Engineer: How does the starting minibinder sit on its target, 60S ribosomal protein L22 from a Candidatus Bathyarchaeota archaeon?

Target: MPELKVDISELKKEGGEVVKELSAFIEEKTKAEVETGVDAIAVKGEGKNVSKDYLRVLLRKFLHQTELKPYYKVLGGKENTWKIKEKKVEEEEE

Starting binder: SLEKEKEELENKVDFFFVDVFSYVKNFSKRNGLSEKEYEELDDLVYNLYFAVIDKIKKIFKELAEQ

Structure prediction before any mutation:
């Protein structure tokens, strides 16, 4: 079964509690098994709630709800992976 | 319950916007939009999404206070 991943290598600088909150949020919304690793969250399962496009919406919703949207953005790249990347001041304000 | 009704409405909005974001992505690829053009359109749609979600939360907060 294909598994989705969220690269948290940069987000984890906010602390382990933020990562735990994100993992719990994803698990609640997707009803999928979520495994938190050192640099990534793995989302395992099937169904309409376990999709790459829905996961993107969930990540952006989480950043908004926790007031992290000004500091982080969600980028794609590798197959089945989203990355939460820290924004640079020059890129955001200019 | 009111909390469950809020969650269900937000979920429907979430999935509606999943479809819109997917369509915008596919439209952009199909019509050869630049990465910048795609990102600007995607950002506008996301601003609308957040506005809807924030309004829903406000409405349900007010209902809970009645």
């Amino acid at each position: 079964m294909p598994e989705l991943k969220v690269d948290i290598s940069e987000l984890k600088k906010e602390g382990g509690e933020v990562v735990k909150e994100l993992s719990a949020f994803i698990e609640e919304k997707t009803k999928a098994e979520v495994e938190t690793g050192v640099d990534a969250i793995a989302v395992k399962g099937e169904g309409k709630n376990v999709s790459k496009d829905y996961l993107r919406v969930l990540l952006r919703k989480f950043l908004h709800q926790t007031e992290l949207k000004p500091y982080y953005k969600v980028l794609g790249g590798k197959e089945n992976t989203w990355k939460i990347k820290e924004k640079k001041v020059e890129e955001e304000e200019e | 319950s009111l909390e469950k009704e809020k969650e269900e409405l937000e979920n429907k909005v979430d999935f509606f916007f999943v479809d819109v974001f997917s369509y915008v992505k596919n439209f952009s690829k199909r019509n050869g939009l630049s990465e910048k053009e795609y990102e600007e359109l995607d950002d506008l749609v996301y601003n609308l999404y957040f506005a809807v979600i924030d309004k829903i939360k406000k409405i349900f907060k007010e209902l809970a206070e009645q």

Analyst: Every structure and outcome here is a computed prediction, not a laboratory measurement. Two binder helices lie against a largely basic surface. Binder Phe15, Val18, Phe21 and Tyr49 cover the patch around target Tyr54 and Val57. Nearby, binder Glu10 and Asp14 pair with target Lys61, and binder Asp42 with target Arg56 and Arg60.

Engineer: What does changing binder Asp14 to Thr do?

Analyst: Asp14 forms a salt bridge with target Lys61. The mutant is predicted to bind far worse. Threonine rests on target Tyr54, which probably cannot make up for the lost charge pair.

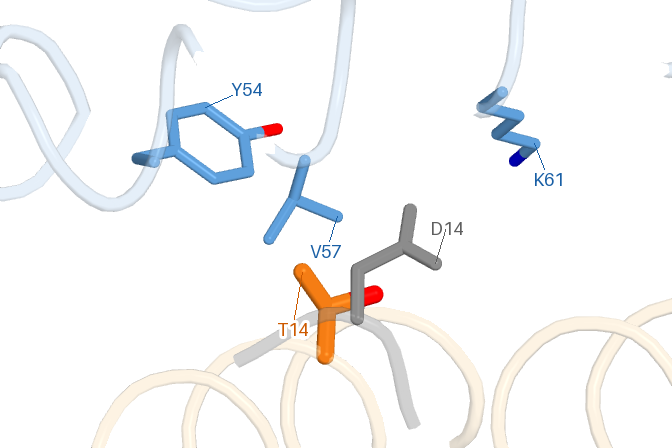
Asp14 to Thr near target Tyr54, Val57 and Lys61, with the old side chain gray, the new orange and target residues blue. Dashes in these pictures mark polar contacts in a single prediction; the text follows the consensus of the predictions, so the two can differ.

Engineer: And binder Ser22 to Gly with Lys25 to Tyr?

Analyst: Both original residues engage target Asp53, by hydrogen bond and salt bridge respectively. Predicted binding is weaker. Glycine only grazes target Arg56 and tyrosine finds no steady partner, so releasing Asp53 may be the cost.

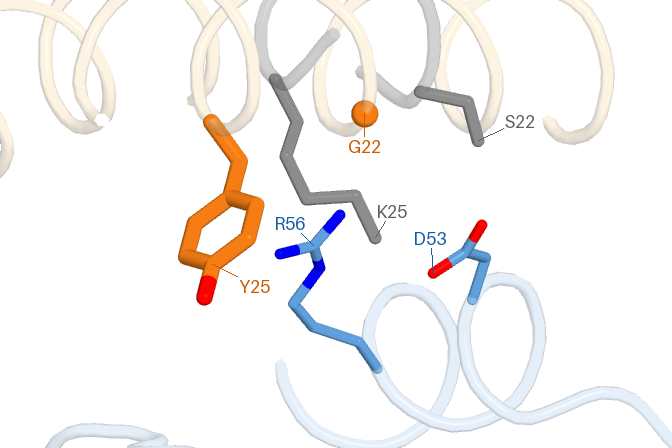
Ser22 to Gly and Lys25 to Tyr, with target Asp53 and Arg56.

Engineer: What about binder Asp14 to Tyr?

Analyst: This puts a ring in place of the acid paired with target Lys61. It underperforms badly in silico. No reliable binding arrangement emerges, so blaming lost charge or added bulk is only an inference.

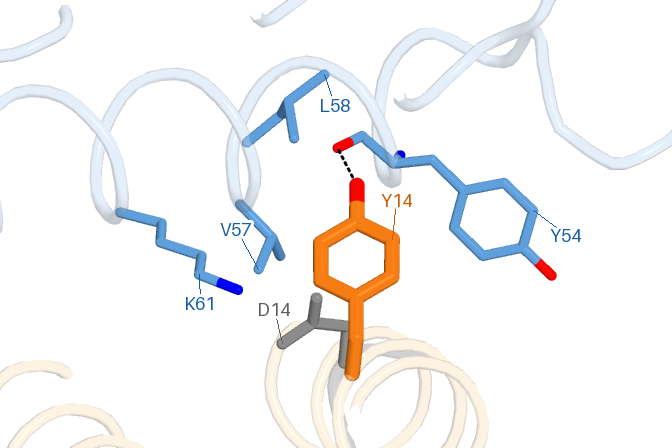
Asp14 to Tyr beside target Tyr54, Val57, Leu58 and Lys61.

Engineer: How does binder Val18 to Asp fare?

Analyst: Valine nestles against target Asp53, Tyr54 and Val57. The replacement is expected to reduce affinity sharply. The binder's placement becomes uncertain, plausibly because a carboxylate is costly to bury beside another acid.

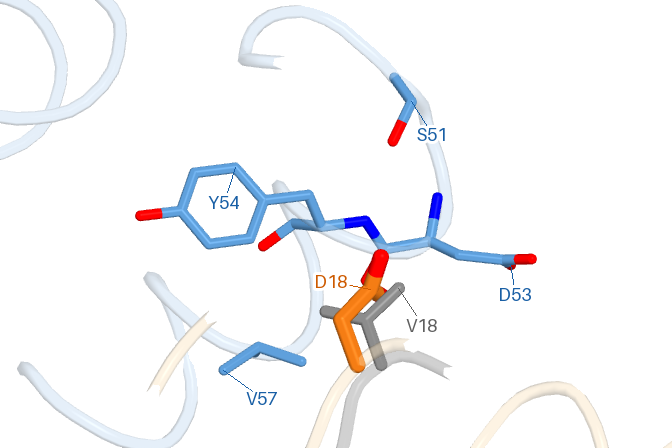
Val18 to Asp among target Ser51, Asp53, Tyr54 and Val57.

Engineer: And a charge reversal, binder Lys57 to Glu?

Analyst: Lysine just brushes target Gln65. Predicted binding is essentially unchanged, and the parent sequence stays. Glutamate makes equally slight contact, suggesting that charge matters little here.

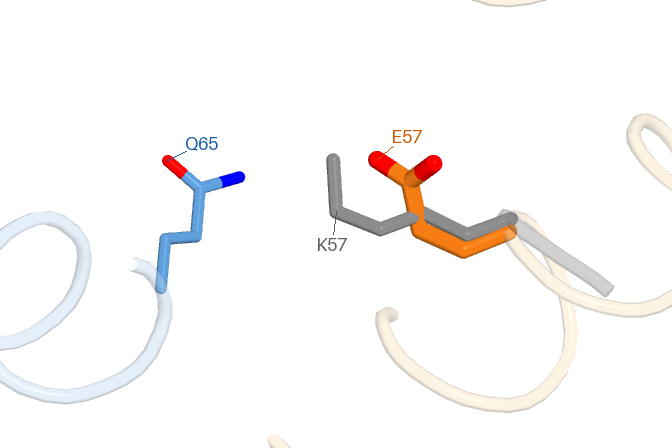
Lys57 to Glu near target Gln65.

Engineer: What happens with binder Val18 to Ile?

Analyst: That adds one carbon against target Asp53, Tyr54 and Val57. Predicted binding is much weaker. Isoleucine keeps the latter two contacts, but both it and binder Lys25 lose target Asp53. The space may be too tight for it.

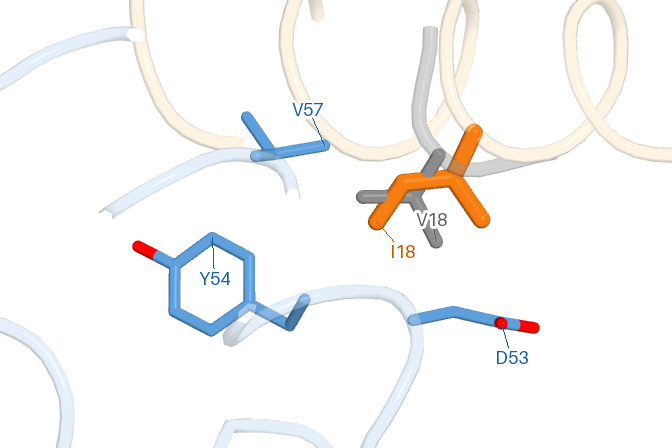
Val18 to Ile with target Asp53, Tyr54 and Val57.

Engineer: What about binder Phe21 to Tyr?

Analyst: Phenylalanine leans on target Val57. The mutant underperforms in silico. Tyrosine keeps that contact, but binder Ser22 and Lys25 let go of target Asp53, perhaps because accommodating the hydroxyl shifts the helix.

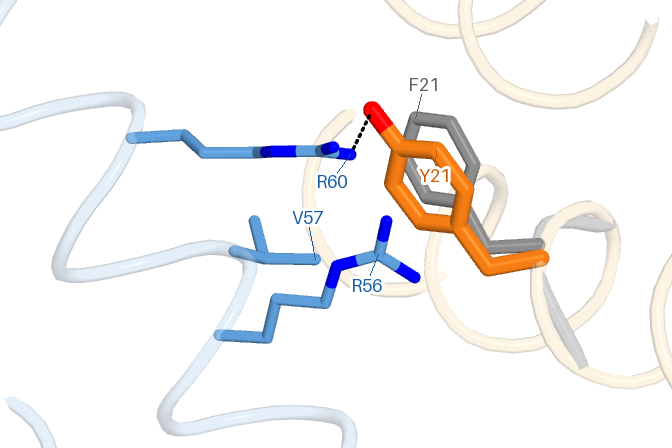
Phe21 to Tyr near target Arg56, Val57 and Arg60.

Engineer: And binder Asp14 to Ala?

Analyst: The side chain bridging to target Lys61 becomes a methyl group. This mutant is predicted to bind far worse. Alanine scarcely reaches target Tyr54 and Val57. Small, polar and aromatic substitutes all suffer, which points to the missing charge.

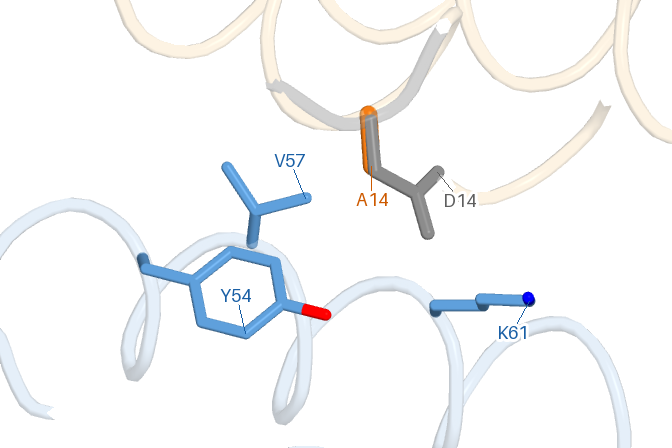
Asp14 to Ala beside target Tyr54, Val57 and Lys61.

Engineer: What does binder Phe50 to His do?

Analyst: Phenylalanine lies against target Arg60, Lys61, His64 and Lys69. The mutant performs about the same in silico and is not kept. Histidine still touches His64 and hydrogen-bonds to the Arg60 backbone, possibly offsetting the lost packing.

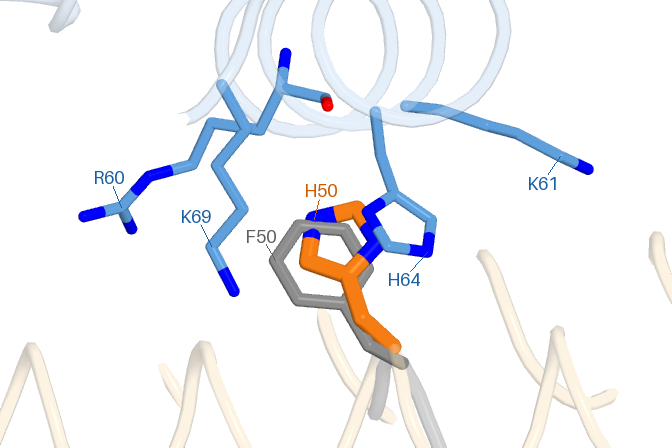
Phe50 to His among target Arg60, Lys61, His64 and Lys69.

Engineer: How about binder Ser22 to Arg with Tyr46 to Asp?

Analyst: Serine hydrogen-bonds to target Asp53, and tyrosine rests on target Arg60. The pair is expected to enhance affinity and enters the parent sequence. Arginine packs against Asp53 and forms a salt bridge with it, while aspartate pairs with target Arg60 and Lys69. Both complement local charges, though neither can be credited alone.

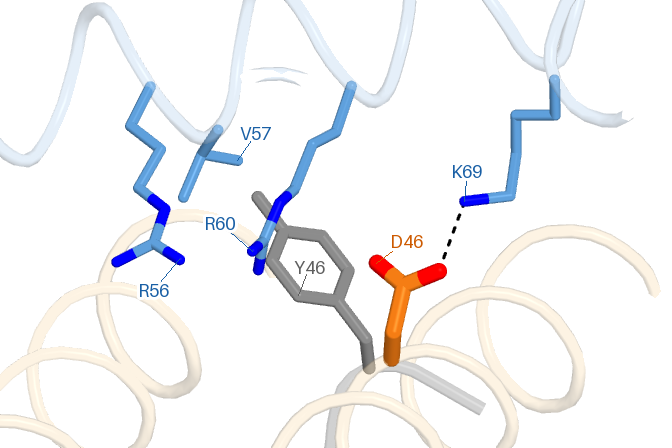
Tyr46 to Asp near target Arg56, Val57, Arg60 and Lys69.

Engineer: And binder Tyr38 to Trp with Tyr49 to Glu?

Analyst: In this parent sequence, Tyr38 hydrogen-bonds to target Arg56 and Tyr49 covers target Val57. Predicted binding is far weaker. Tryptophan has no stable contact and glutamate hardly meets Val57. Losing the bond and the nonpolar cover likely outweighs contacts gained along the binder's first helix.

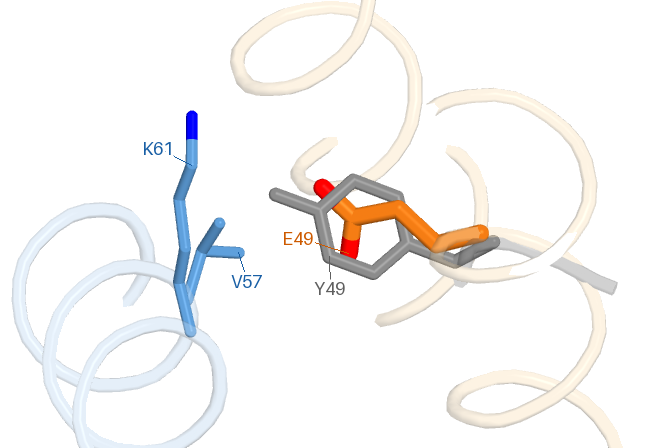
Tyr49 to Glu with target Val57 and Lys61.

Engineer: What of binder Phe21 to Glu with Lys25 to Ser?

Analyst: Phe21 touches target Val57, while Lys25 now sits near the like-charged target Arg56. The mutant underperforms heavily in silico. Glutamate bridges to target Arg56 and Arg60, and serine has no lasting partner. New charge pairs apparently cannot replace what these side chains supply.

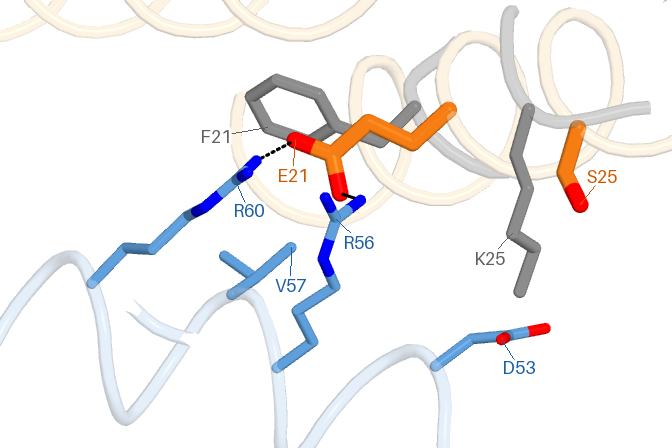
Phe21 to Glu and Lys25 to Ser near target Asp53, Arg56, Val57 and Arg60.

Engineer: What about binder Asn11 to Asp?

Analyst: Asparagine has no consistent target contact. The mutant is predicted to bind better and becomes the parent sequence. Aspartate forms a salt bridge with target Lys29, probably adding an anchor without sacrificing another.

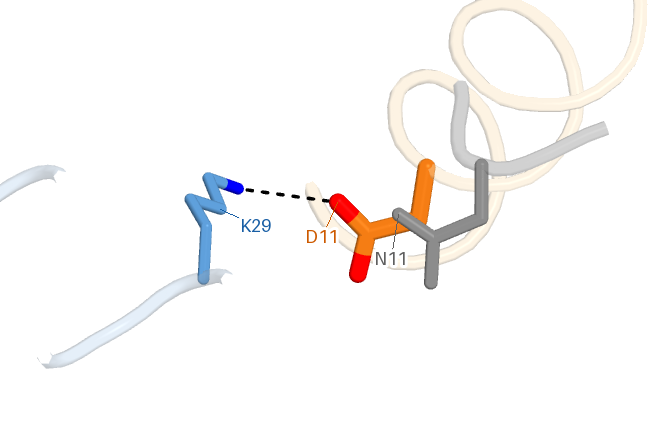
Asn11 to Asp beside target Lys29.

Engineer: And binder Tyr38 to Leu with Ile53 to Tyr?

Analyst: Tyr38 hydrogen-bonds to target Arg56, and Ile53 skims target Lys61. Together they are expected to reduce affinity when replaced. The new tyrosine meets target Lys61, His64 and Gln65, but leucine holds nothing steadily and binder Asp11 loses target Lys29. Those losses may outweigh the gains.

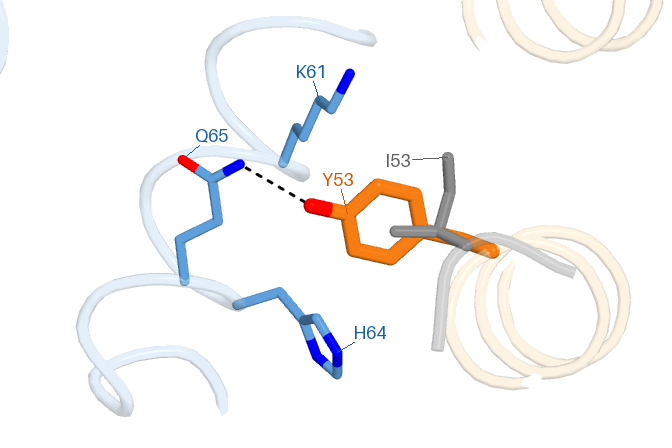
Ile53 to Tyr with target Lys61, His64 and Gln65.

Engineer: How does binder Ile53 to Asp fare?

Analyst: Isoleucine makes only glancing contact with target Lys61. Predicted binding is much weaker. Aspartate bridges to that lysine, but binder Glu10 loses its own bridge and binder Asp14 its packing there. Another acid may simply compete for an occupied partner.

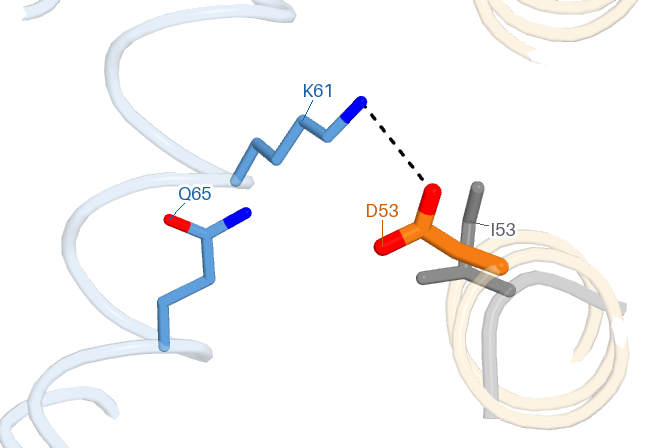
Ile53 to Asp near target Lys61 and Gln65.

Engineer: What about binder Val52 to Ile?

Analyst: Valine makes no regular contact with the target. Predicted binding stays level, and the parent sequence is retained. Isoleucine makes none either, which likely explains the indifference.

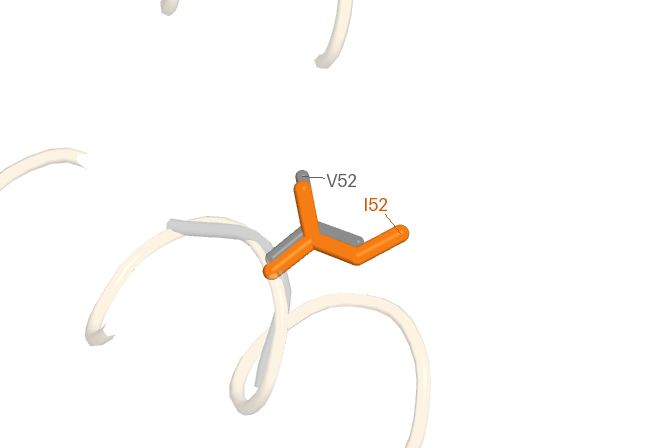
Val52 to Ile, with no target residue close enough to draw.

Engineer: And binder Asp11 to Asn with Asp14 to Asn?

Analyst: These acids pair with target Lys29 and Lys61, respectively. The mutant is predicted to bind far worse. Both bridges vanish, and Asn14 merely grazes target Tyr54 and Val57. Since the amides are close to the acids in size, charge is the likely cause.

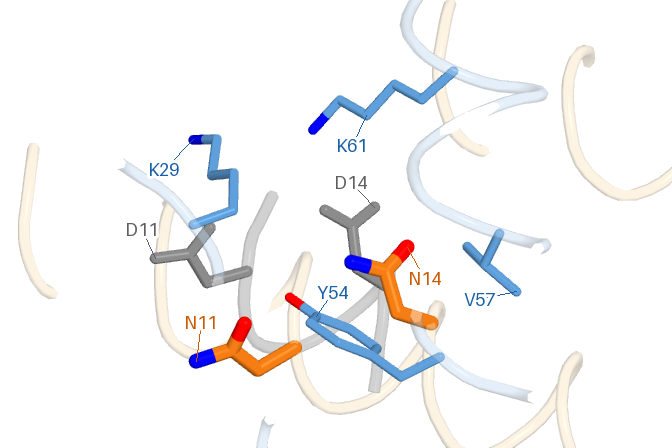
Asp11 to Asn and Asp14 to Asn with target Lys29, Tyr54, Val57 and Lys61.

Engineer: What does binder Phe50 to Arg do?

Analyst: The ring contacts target Arg60, Lys61, His64 and Lys69. The mutant outperforms the parent sequence in silico and takes its place. Arginine lies along His64 and Lys69, and binder Lys57 gains packing and a hydrogen bond with target Gln65. Yet arginine is near a like charge, and binder Asp46 trades its salt bridges for packing against target Arg60, so the contacts do not fully explain the gain.

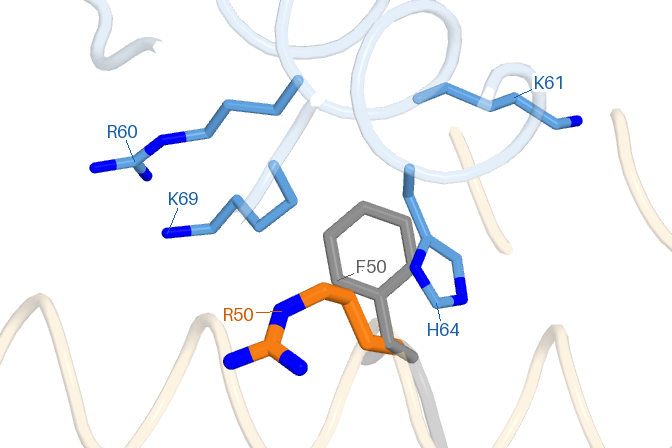
Phe50 to Arg among target Arg60, Lys61, His64 and Lys69.

Engineer: And binder Val18 to Ile in this background?

Analyst: Valine still sits against target Asp53, Tyr54 and Val57. The replacement is expected to reduce affinity greatly. Isoleucine keeps all three contacts, so they offer no explanation, though a tight fit remains plausible.

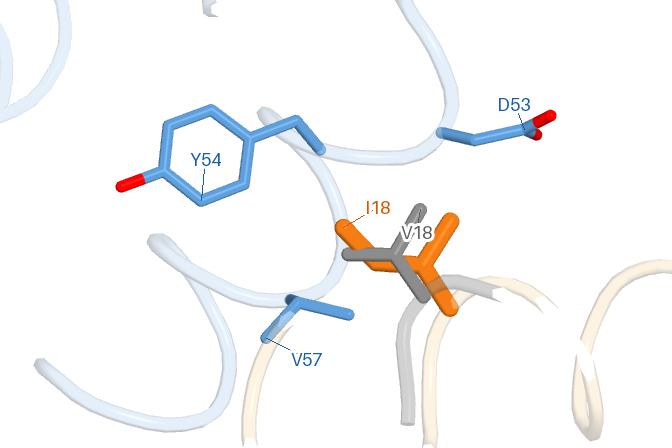
Val18 to Ile beside target Asp53, Tyr54 and Val57.

Engineer: Which design is best overall?

Analyst: The binder carrying Asn11 to Asp, Ser22 to Arg, Tyr46 to Asp and Phe50 to Arg. It is predicted to bind far better than the starting design, with a confidently modelled interface.

Final binder: SLEKEKEELEDKVDFFFVDVFRYVKNFSKRNGLSEKEYEELDDLVDNLYRAVIDKIKKIFKELAEQ

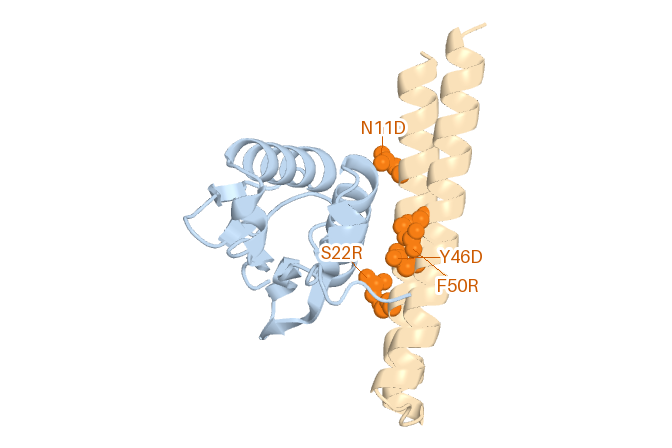
The final complex, with the target pale blue, the binder pale orange and side chains that differ from the start as orange spheres.

Engineer: What does this target want from a binder?

Analyst: The predictions favor a closely fitted nonpolar center over target Tyr54 and Val57, made of binder Val18 and the rings of Phe15, Phe21 and Tyr49. Around it they favor matched charges: binder acids at 10 and 14 for target Lys61, at 11 for target Lys29, and at 42 for target Arg56 and Arg60. Binder Arg22, facing target Asp53, is favored together with binder Asp46. Binder Tyr38 supplies a hydrogen bond to target Arg56, and arginine suits binder position 50, beside target His64.

They disfavor neutralizing binder Asp14, enlarging or charging Val18, making Phe21 more polar, and adding an acid at binder position 53. Replacing binder Tyr38 or Tyr49 also looks risky, though that evidence comes from paired replacements. Even on this basic surface, a new salt bridge is most promising when it leaves the central packing and existing charge pairs intact.